Scientist: The target is the bacterial ATP synthase epsilon chain: MSTDSPSHMNLKLLLPTEVLLEQPVTKIIAEAENGEFCLLPRHIDFVAALVPGILSFITEDGEERFAAIDRGILVKCGPDVSISAFQGIAGTHIDTLQALIDERFTVMDEHERKARSALARLEASTLRGFLNLEEPHG
The starting antibody Fv, numbered sequentially along its heavy (HC) and light (LC) chains, is: VH: QVQLVQSGAEVKKPGASVKVSCKAFGYNLIQDRVHWVRQAPGQGLEWVGWINFDNGKTNYAQKFQGRVTMTRDTSISTAYMELSRLRSDDTAVYYCARGDEYKYILDIWGQGTMVTVSS VL: DIQMTQSPSSVSASVGDRVTIACRASESIMQFVNWYQQRPGKAPQLLIYAASNLQSGVPSRFSGSGSGTDFTLTINSLQPEDFATYYCQQVYKIPSTFGGGTKLEIK

Backbone model:
């Protein structure tokens, strides 16, 4: 392995009750409010508020894998990429994951509307969306 | 509960082949890899390889490349490992284990299958 | 291939003791090591993953630490059922490899 540049990232996805995934990866694709973005090992340090969507990543052996996540925050510090989300489901069937996203997006859209009404709308849009992800789903 | 049940013990002569099965009960393997790990009598664990149950992709340790073939039958939730050109040092217990794709853990193990290679 | 070296190869200890088992990787594997317990005549069982995460259902007297090349498994307040052989496994690169094992004997 090269000691002059990272070849892998440590991807860790944390839920309130468990670590959903933790593994070395070479590429991460996730969705923020302003669109989809890609992280590679040499990417500079980065913070993003994630919207409900599919997290995809490339494993050390070159396979693409997926997880569905609810709202969360992604933080890249050097090789370490941590995602904290209220809910997430790991799986290999993208159709199943997409159905879960559609279901959760509907619920979160409703909760997000109620939360904004209650808070009187003084917010930075990116950080606000992130802060509204503290609801558990059963 | 979730279980992996393996086929019974086998005795083989050098040069023969053996095929060990690993059947899952209580869950669908489609989201997982099945790993094979062997243990010679009185020795440690040795990783043989894995098969991705969904797409059939395999990855074998170099030591076994060319002699091992892993397959699966999704309709009966069963994985197979076949080892050919058996030698006496292939005598071992062969375990299958469920590989969680997201944490890279072997969290459910079969009971093991003793394969004895003797002349 | 990444070599995993365990030490000691065996250890004798009494109920209530604290035991520490070491595992060293031949190159940096970050935190990607798992620990397994194997009781005589049984399949291995997962204890710790990603160096320090306790698997569900594993007693809290088990803990793991380390990063890079040096890792430890610690058993606090050893119990009679902890008589077993313990293995580390790297899951950083293919092929995955195990340490040689540490046999824990209860005095």
């Amino acid at each position: 392995m090269s000691t002059d540049s990272p070849s892998h990232m440590n991807l860790k996805l944390l839920l309130p009750t468990e670590v959903l995934l933790e593994q070395p990866v070479t590429k991460i694709i996730a969705e923020a409010e302003n669109g989809e973005f890609c992280l590679l090992p040499r990417h500079i340090d980065f913070v993003a508020a994630l919207v409900p969507g599919i997290l995809s990543f490339i494993t050390e052996d070159g396979e693409e894998r997926f997880a569905a996540i609810d709202r969360g925050i992604l933080v890249k510090c050097g090789p370490d990429v941590s995602i904290s989300a209220f809910q997430g489901i790991a799986g290999t069937h993208i159709d199943t994951l997409q159905a879960l996203i559609d279901e959760r997006f509907t619920v979160m859209d409703e909760h997000e509307r109620k939360a904004r009404s209650a808070l009187a709308r003084l917010e930075a849009s990116t950080l606000r969306g992130f802060l509204n992800l503290e609801e558990p789903h059963g | 509960q979730v279980q992996l049940v393996q086929s019974g013990a086998e005795v083989k002569k050098p040069g023969a082949s053996v095929k060990v099965s690993c059947k899952a009960f209580g869950y669908n393997l489609i989201q997982d890899r099945v790993h094979w790990v062997r243990q010679a009598p009185g020795q440690g664990l040795e990783w043989v390889g894995w098969i991705n149950f969904d797409n059939g992709k395999t990855n074998y340790a170099q030591k076994f490349q060319g002699r091992v073939t892993m397959t699966r039958d999704t309709s009966i939730s069963t994985a197979y490992m076949e080892l050919s050109r058996l030698r006496s040092d292939d005598t071992a217990v062969y375990y299958c284990a469920r590989g969680d794709e997201y944490k890279y853990i072997l969290d459910i193990w079969g009971q093991g299958t003793m394969v004895t290679v003797s002349s | 291939d990444i070599q995993m070296t365990q030490s000691p190869s065996s250890v004798s200890a009494s109920v209530g003791d604290r035991v520490t088992i070491a595992c060293r990787a031949s190159e940096s594997i970050m935190q990607f090591v798992n620990w397994y317990q194997q009781r005589p005549g049984k399949a291995p069982q997962l204890l710790i993953y990603a160096a320090s995460n306790l698997q569900s259902g594993v007693p809290s007297r088990f803990s793991g630490s380390g990063s890079g090349t040096d890792f430890t498994l610690t058993i606090n307040s050893l119990q009679p059922e902890d008589f077993a052989t313990y293995y580390c496994q790297q899951v950083y690169k293919i092929p995955s490899t195990f340490g040689g094992g540490t046999k824990l004997e209860i005095k």

Colleague: All structures and binding effects here come from computation rather than measurement.

Scientist: What does the first step, HC Y102F/LC V91I, do?

Colleague: HC Y102 lies against target L21, F57, R65, F66, A90 and G91, hydrogen-bonds to the F66 and G91 backbones, and pairs its backbone with E22's. LC V91 grazes target P24. The pair is predicted to impair binding, so the start remains the baseline. HC F102 keeps most of the packing but loses the hydroxyl's hydrogen bonds, while LC I91 still only grazes P24. Either edit could be responsible.

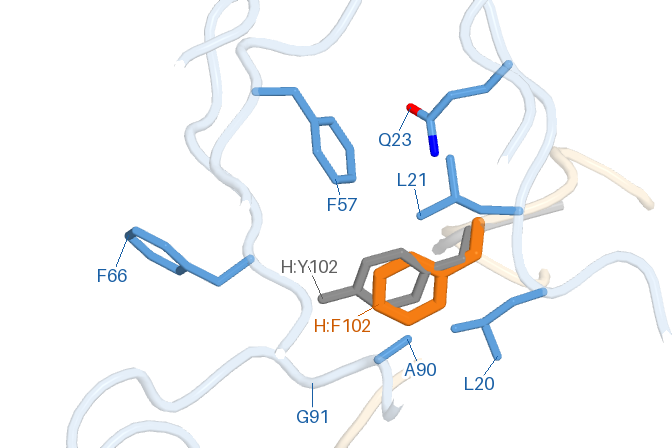
HC Y102F near target L21, F57, F66 and G91, with the old side chain gray, the new one orange and target residues blue. Each close-up shows one of several predicted models, with close polar atoms joined by dashes; a bond that most other predictions lack is treated as absent in the text.

Scientist: And HC D54R, in CDR-H2?

Colleague: The aspartate only brushes target T92 and H93. Predicted binding is essentially unchanged, and the baseline stays. The arginine sits near the like charge of target R65 and finds no salt bridge, so it probably has little to offer.

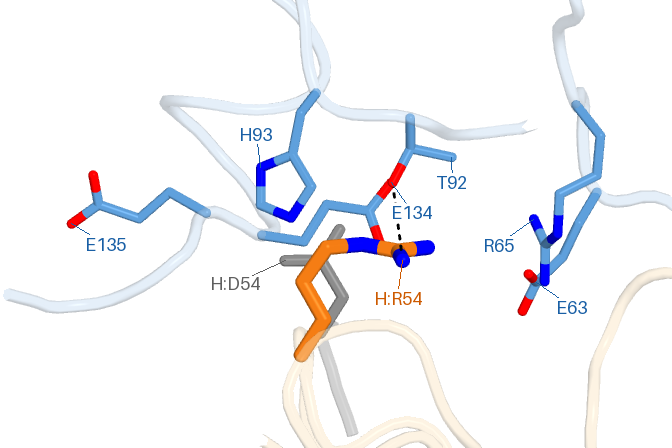
HC D54R with target R65, T92 and H93.

Scientist: What about LC Y92S, in CDR-L3?

Colleague: The tyrosine rests on target H8 and P24 and hydrogen-bonds to H8. The calculation has no clear preference, so tyrosine stays. Serine hardly reaches either residue, but LC M30 now meets target H8, which may compensate.

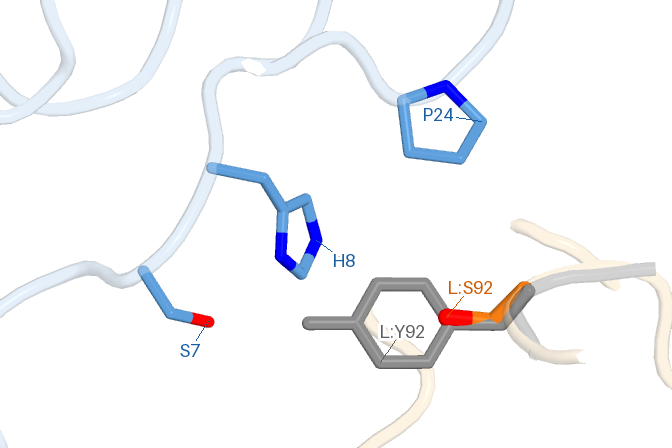
LC Y92S beside target H8 and P24.

Scientist: Suppose the same position takes LC Y92F.

Colleague: This removes just the hydroxyl from the ring on target H8 and P24. The modelled interaction gets stronger, making this the baseline. Phenylalanine keeps both packing contacts without the hydrogen bond, suggesting that the hydroxyl does not repay the cost of shedding its water.

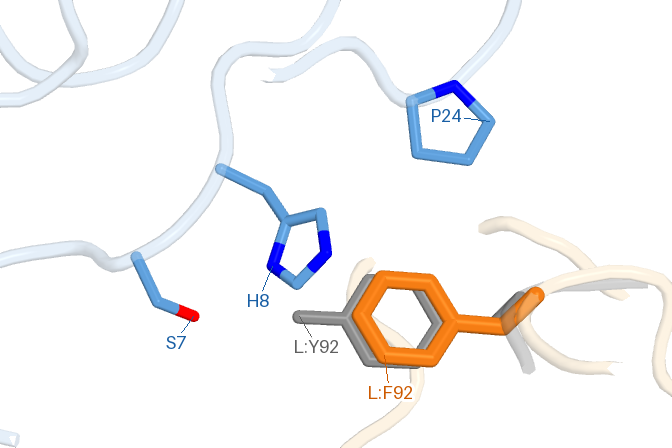
LC Y92F beside target H8 and P24.

Scientist: How does LC M30S fare, in CDR-L1?

Colleague: The methionine leans on target N10. The edit is favored by the calculation and joins LC Y92F in the baseline. Serine hydrogen-bonds to target H8, and a small polar group plausibly suits these polar neighbors better than a long, greasy one.

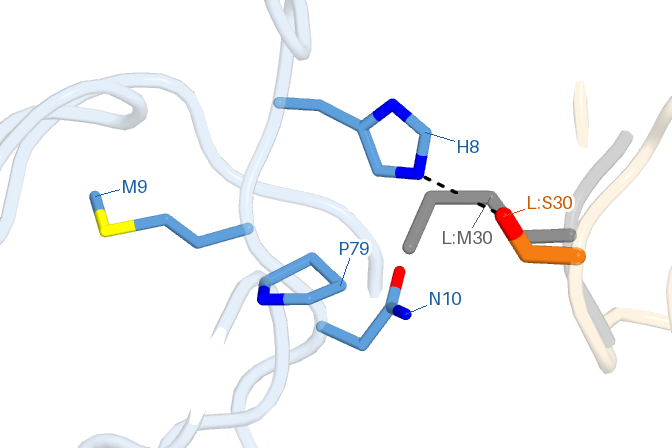
LC M30S with target H8, N10 and P79.

Scientist: Next door, what happens with LC Q31K?

Colleague: The glutamine hydrogen-bonds to target E22. This variant is expected to be a weaker binder and is dropped. Lysine packs against E22 and forms a salt bridge, so the contacts alone do not explain the result. Partly burying a charge may cost more than the pairing returns.

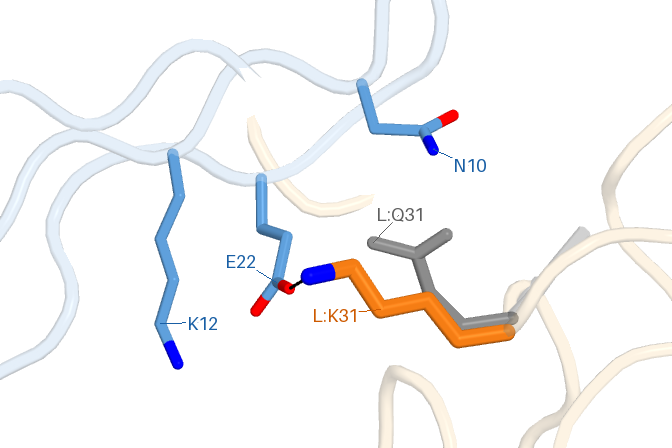
LC Q31K near target N10, K12 and E22.

Scientist: And LC F32R, one residue along?

Colleague: That ring spreads across target N10, E22, Q23 and P24. The edit is predicted to impair binding severely, so phenylalanine stays. The variant cannot be placed reliably, leaving its contacts unknown. A flexible, charged chain is probably a poor substitute for a flat packing surface.

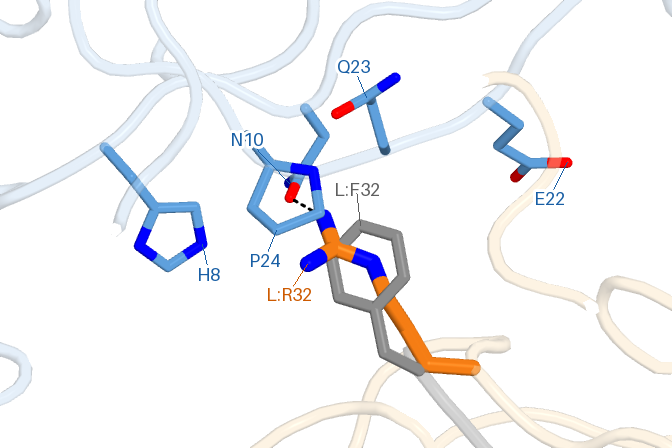
LC F32R with target N10, E22, Q23 and P24.

Scientist: What does HC K103Y do in CDR-H3?

Colleague: In the baseline, the lysine lies against target L21. The calculation strongly disfavors the edit, and lysine is retained. No trustworthy binding geometry emerges, so I can only suggest that a rigid ring fits badly where lysine can bend along the target strand.

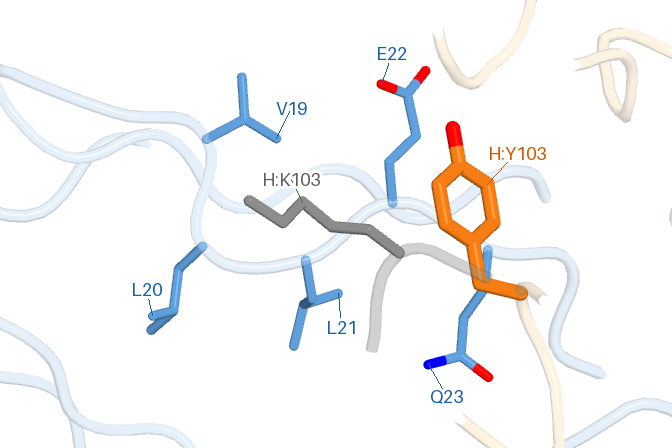
HC K103Y overlaid on the baseline pose, near target V19, L20 and L21.

Scientist: How about LC N53M, in CDR-L2?

Colleague: The asparagine hydrogen-bonds to target E22. The modelled interaction gets much weaker, and the baseline holds. Methionine merely skims target V19 and E22. Its side chain cannot donate a hydrogen bond to the carboxylate, which likely accounts for the loss.

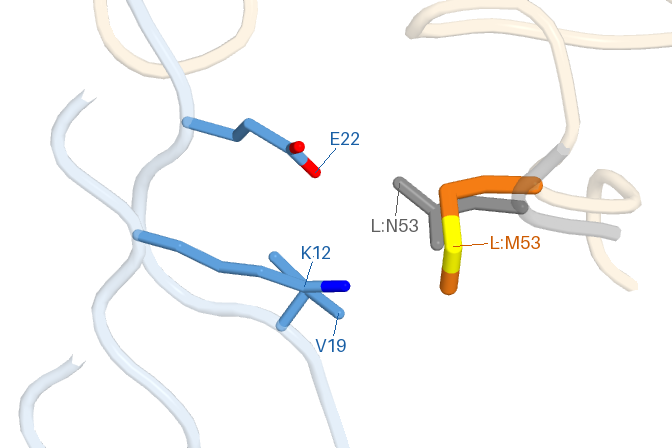
LC N53M near target K12, V19 and E22.

Scientist: Back in CDR-L1, what comes of LC F32V?

Colleague: Valine replaces the ring covering target N10 and E22 through P24. The variant is expected to be a far weaker binder and is set aside. Its placement is uncertain, but since valine is nonpolar too, hydrophobicity alone seems insufficient here.

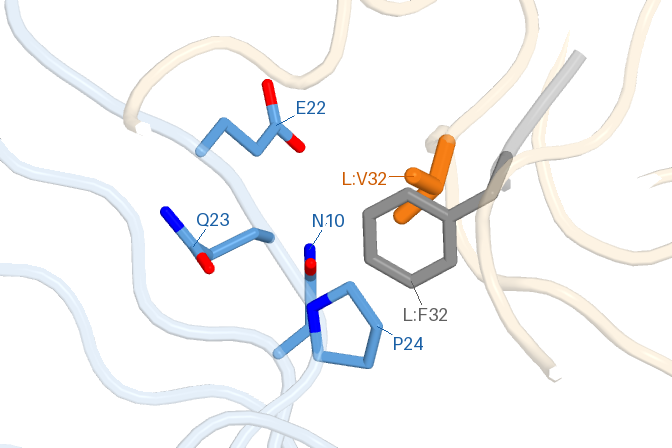
LC F32V with target N10, E22, Q23 and P24.

Scientist: What if the step is LC F92H?

Colleague: The phenylalanine sits on target H8 and P24. Histidine is heavily disfavored by the calculation, so phenylalanine remains. There is no dependable model of the new contacts. A polar ring may suit this spot poorly, though with serine and tyrosine tolerated earlier, the size of the penalty is unexplained.

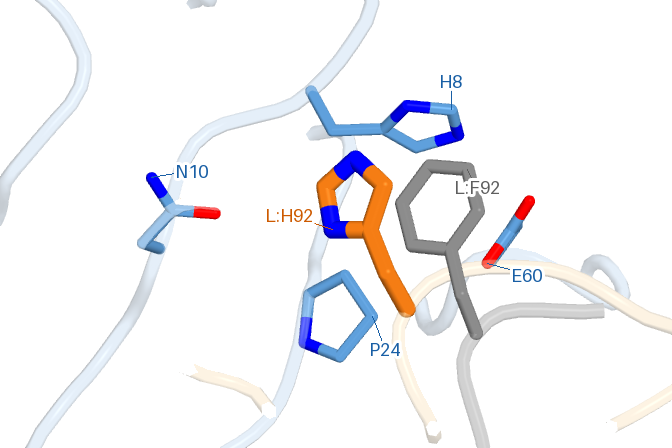
LC F92H near target H8, P24 and E60.

Scientist: And HC R33G, in CDR-H1?

Colleague: The arginine forms a salt bridge with target E63, close to the like charge of target R65. Removing it is predicted to impair binding greatly, and it stays. The resulting arrangement is unresolved, but glycine cannot pair with E63 and may also loosen the loop.

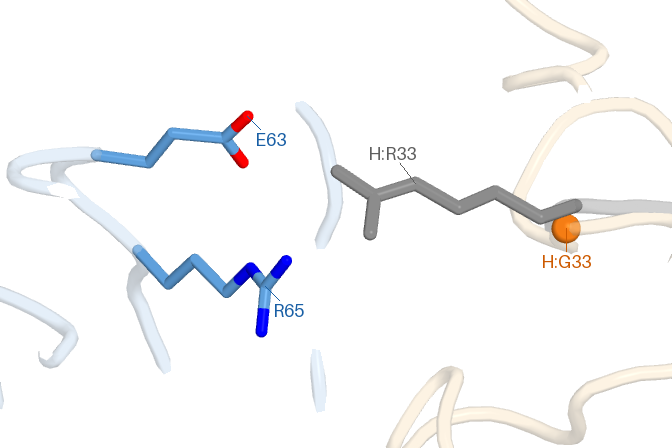
HC R33G overlaid on the baseline pose, with target E63 and R65.

Scientist: Where does LC F32A land?

Colleague: It trims the ring on target N10 and E22 through P24 to a methyl group. The modelled interaction gets far weaker, leaving the baseline as it is. No reliable structure results, but as with valine, lost packing area is a likely cause.

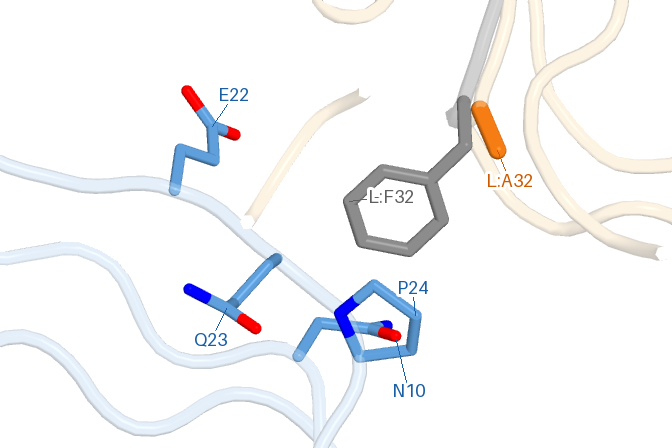
LC F32A overlaid on the baseline pose, with target N10, E22, Q23 and P24.

Scientist: What is the prediction for LC N53Y?

Colleague: This again replaces the amide bonded to target E22. It is strongly disfavored by the calculation and is not kept. Tyrosine hydrogen-bonds to target K12 and packs against K12 and V19, while HC Y104 loses a hydrogen bond to target R65. Both replacements for this asparagine give up the E22 bond, which the new contacts apparently cannot make up for.

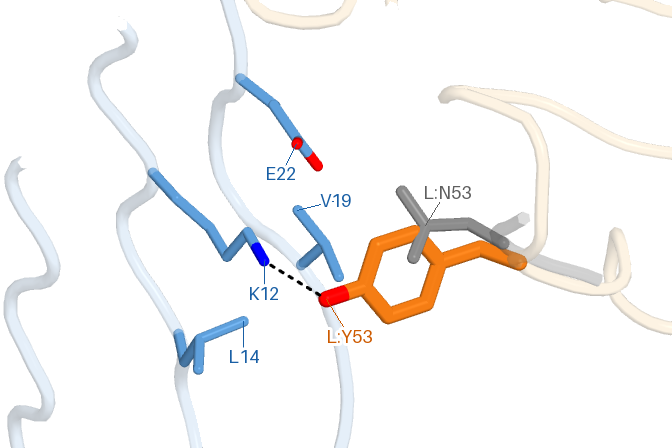
LC N53Y near target K12, V19 and E22.

Scientist: What about HC Y102F/HC Y104K together?

Colleague: HC Y102 packs against target L21, F57, R65, A90 and G91 and bonds to the F66 and G91 backbones. HC Y104 rests on target Q23 and P24 and hydrogen-bonds to Q23 and R65. The pair is predicted to improve binding, and both edits enter the baseline. HC F102 keeps its packing and its backbone pairing with target E22, while HC K104 contacts only Q23. Elsewhere, HC D54 gains a hydrogen bond to target H93, and HC K103 gains one to the target V19 backbone. The loops may settle more comfortably, but neither edit can be credited alone, particularly as HC Y102F also belongs to the disfavored first pair.

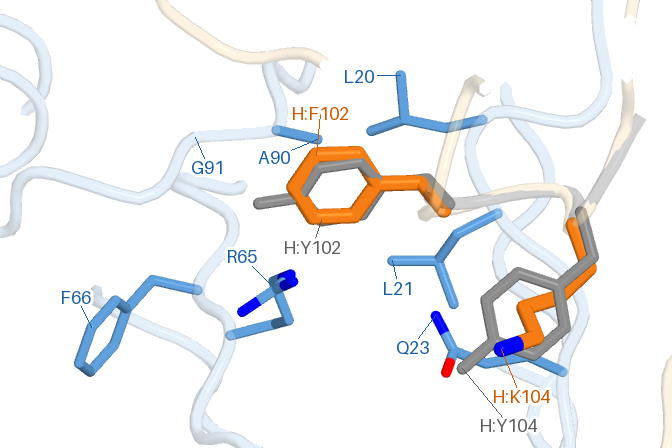
HC Y102F/HC Y104K with target L21, Q23, R65, A90 and G91.

Scientist: And HC Q31Y/LC F32M?

Colleague: HC Q31 hydrogen-bonds to the target T92 backbone, and LC F32 still covers target N10 and E22 through P24. This variant is expected to be a much weaker binder, so neither edit is kept. Its contacts cannot be assigned with confidence. Losing the LC ring would fit the other results at that position, though the HC edit may contribute.

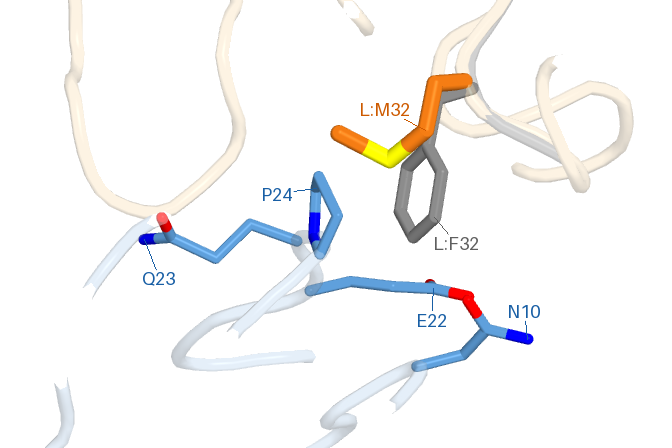
LC F32M overlaid on the baseline pose, with target N10, E22, Q23 and P24.

Scientist: Which design comes out best overall?

Colleague: The one carrying HC Y102F/HC Y104K/LC M30S/LC Y92F. It is expected to be a far stronger binder than the start, and its interface is modelled with confidence. Its sequence is: VH: QVQLVQSGAEVKKPGASVKVSCKAFGYNLIQDRVHWVRQAPGQGLEWVGWINFDNGKTNYAQKFQGRVTMTRDTSISTAYMELSRLRSDDTAVYYCARGDEFKKILDIWGQGTMVTVSS VL: DIQMTQSPSSVSASVGDRVTIACRASESISQFVNWYQQRPGKAPQLLIYAASNLQSGVPSRFSGSGSGTDFTLTINSLQPEDFATYYCQQVFKIPSTFGGGTKLEIK

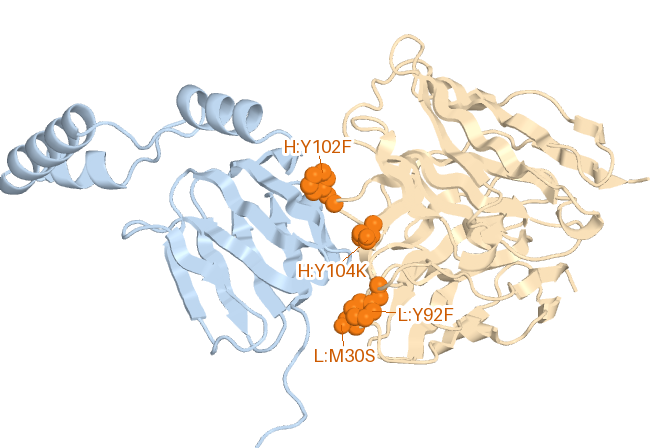
The whole final complex, with the target pale blue, the binder pale orange and side chains that differ from the start as orange spheres.

Scientist: So what does this target want from a binder?

Colleague: The predictions favor a grip around the target strand from V19 to P24, with aromatic packing at three sites. LC F32 covers target N10 and E22 through P24, LC F92 rests on target H8 and P24, and the ring at HC 102 meets target L21, F57, A90 and G91.

Around these, they favor neutral amides at LC 31 and LC 53 for target E22, a small hydrogen-bonding residue at LC 30 for target H8 and N10, and arginine at HC 33 for target D61 and E63. Lysine is preferred to tyrosine at HC 103, while lysine at HC 104 is supported only together with HC F102.

They argue against giving up the ring at LC 32, putting histidine at LC 92, stripping the side chain from HC 33, or trading the amides at target E22 for charge or bulk, even when the replacement makes new contacts.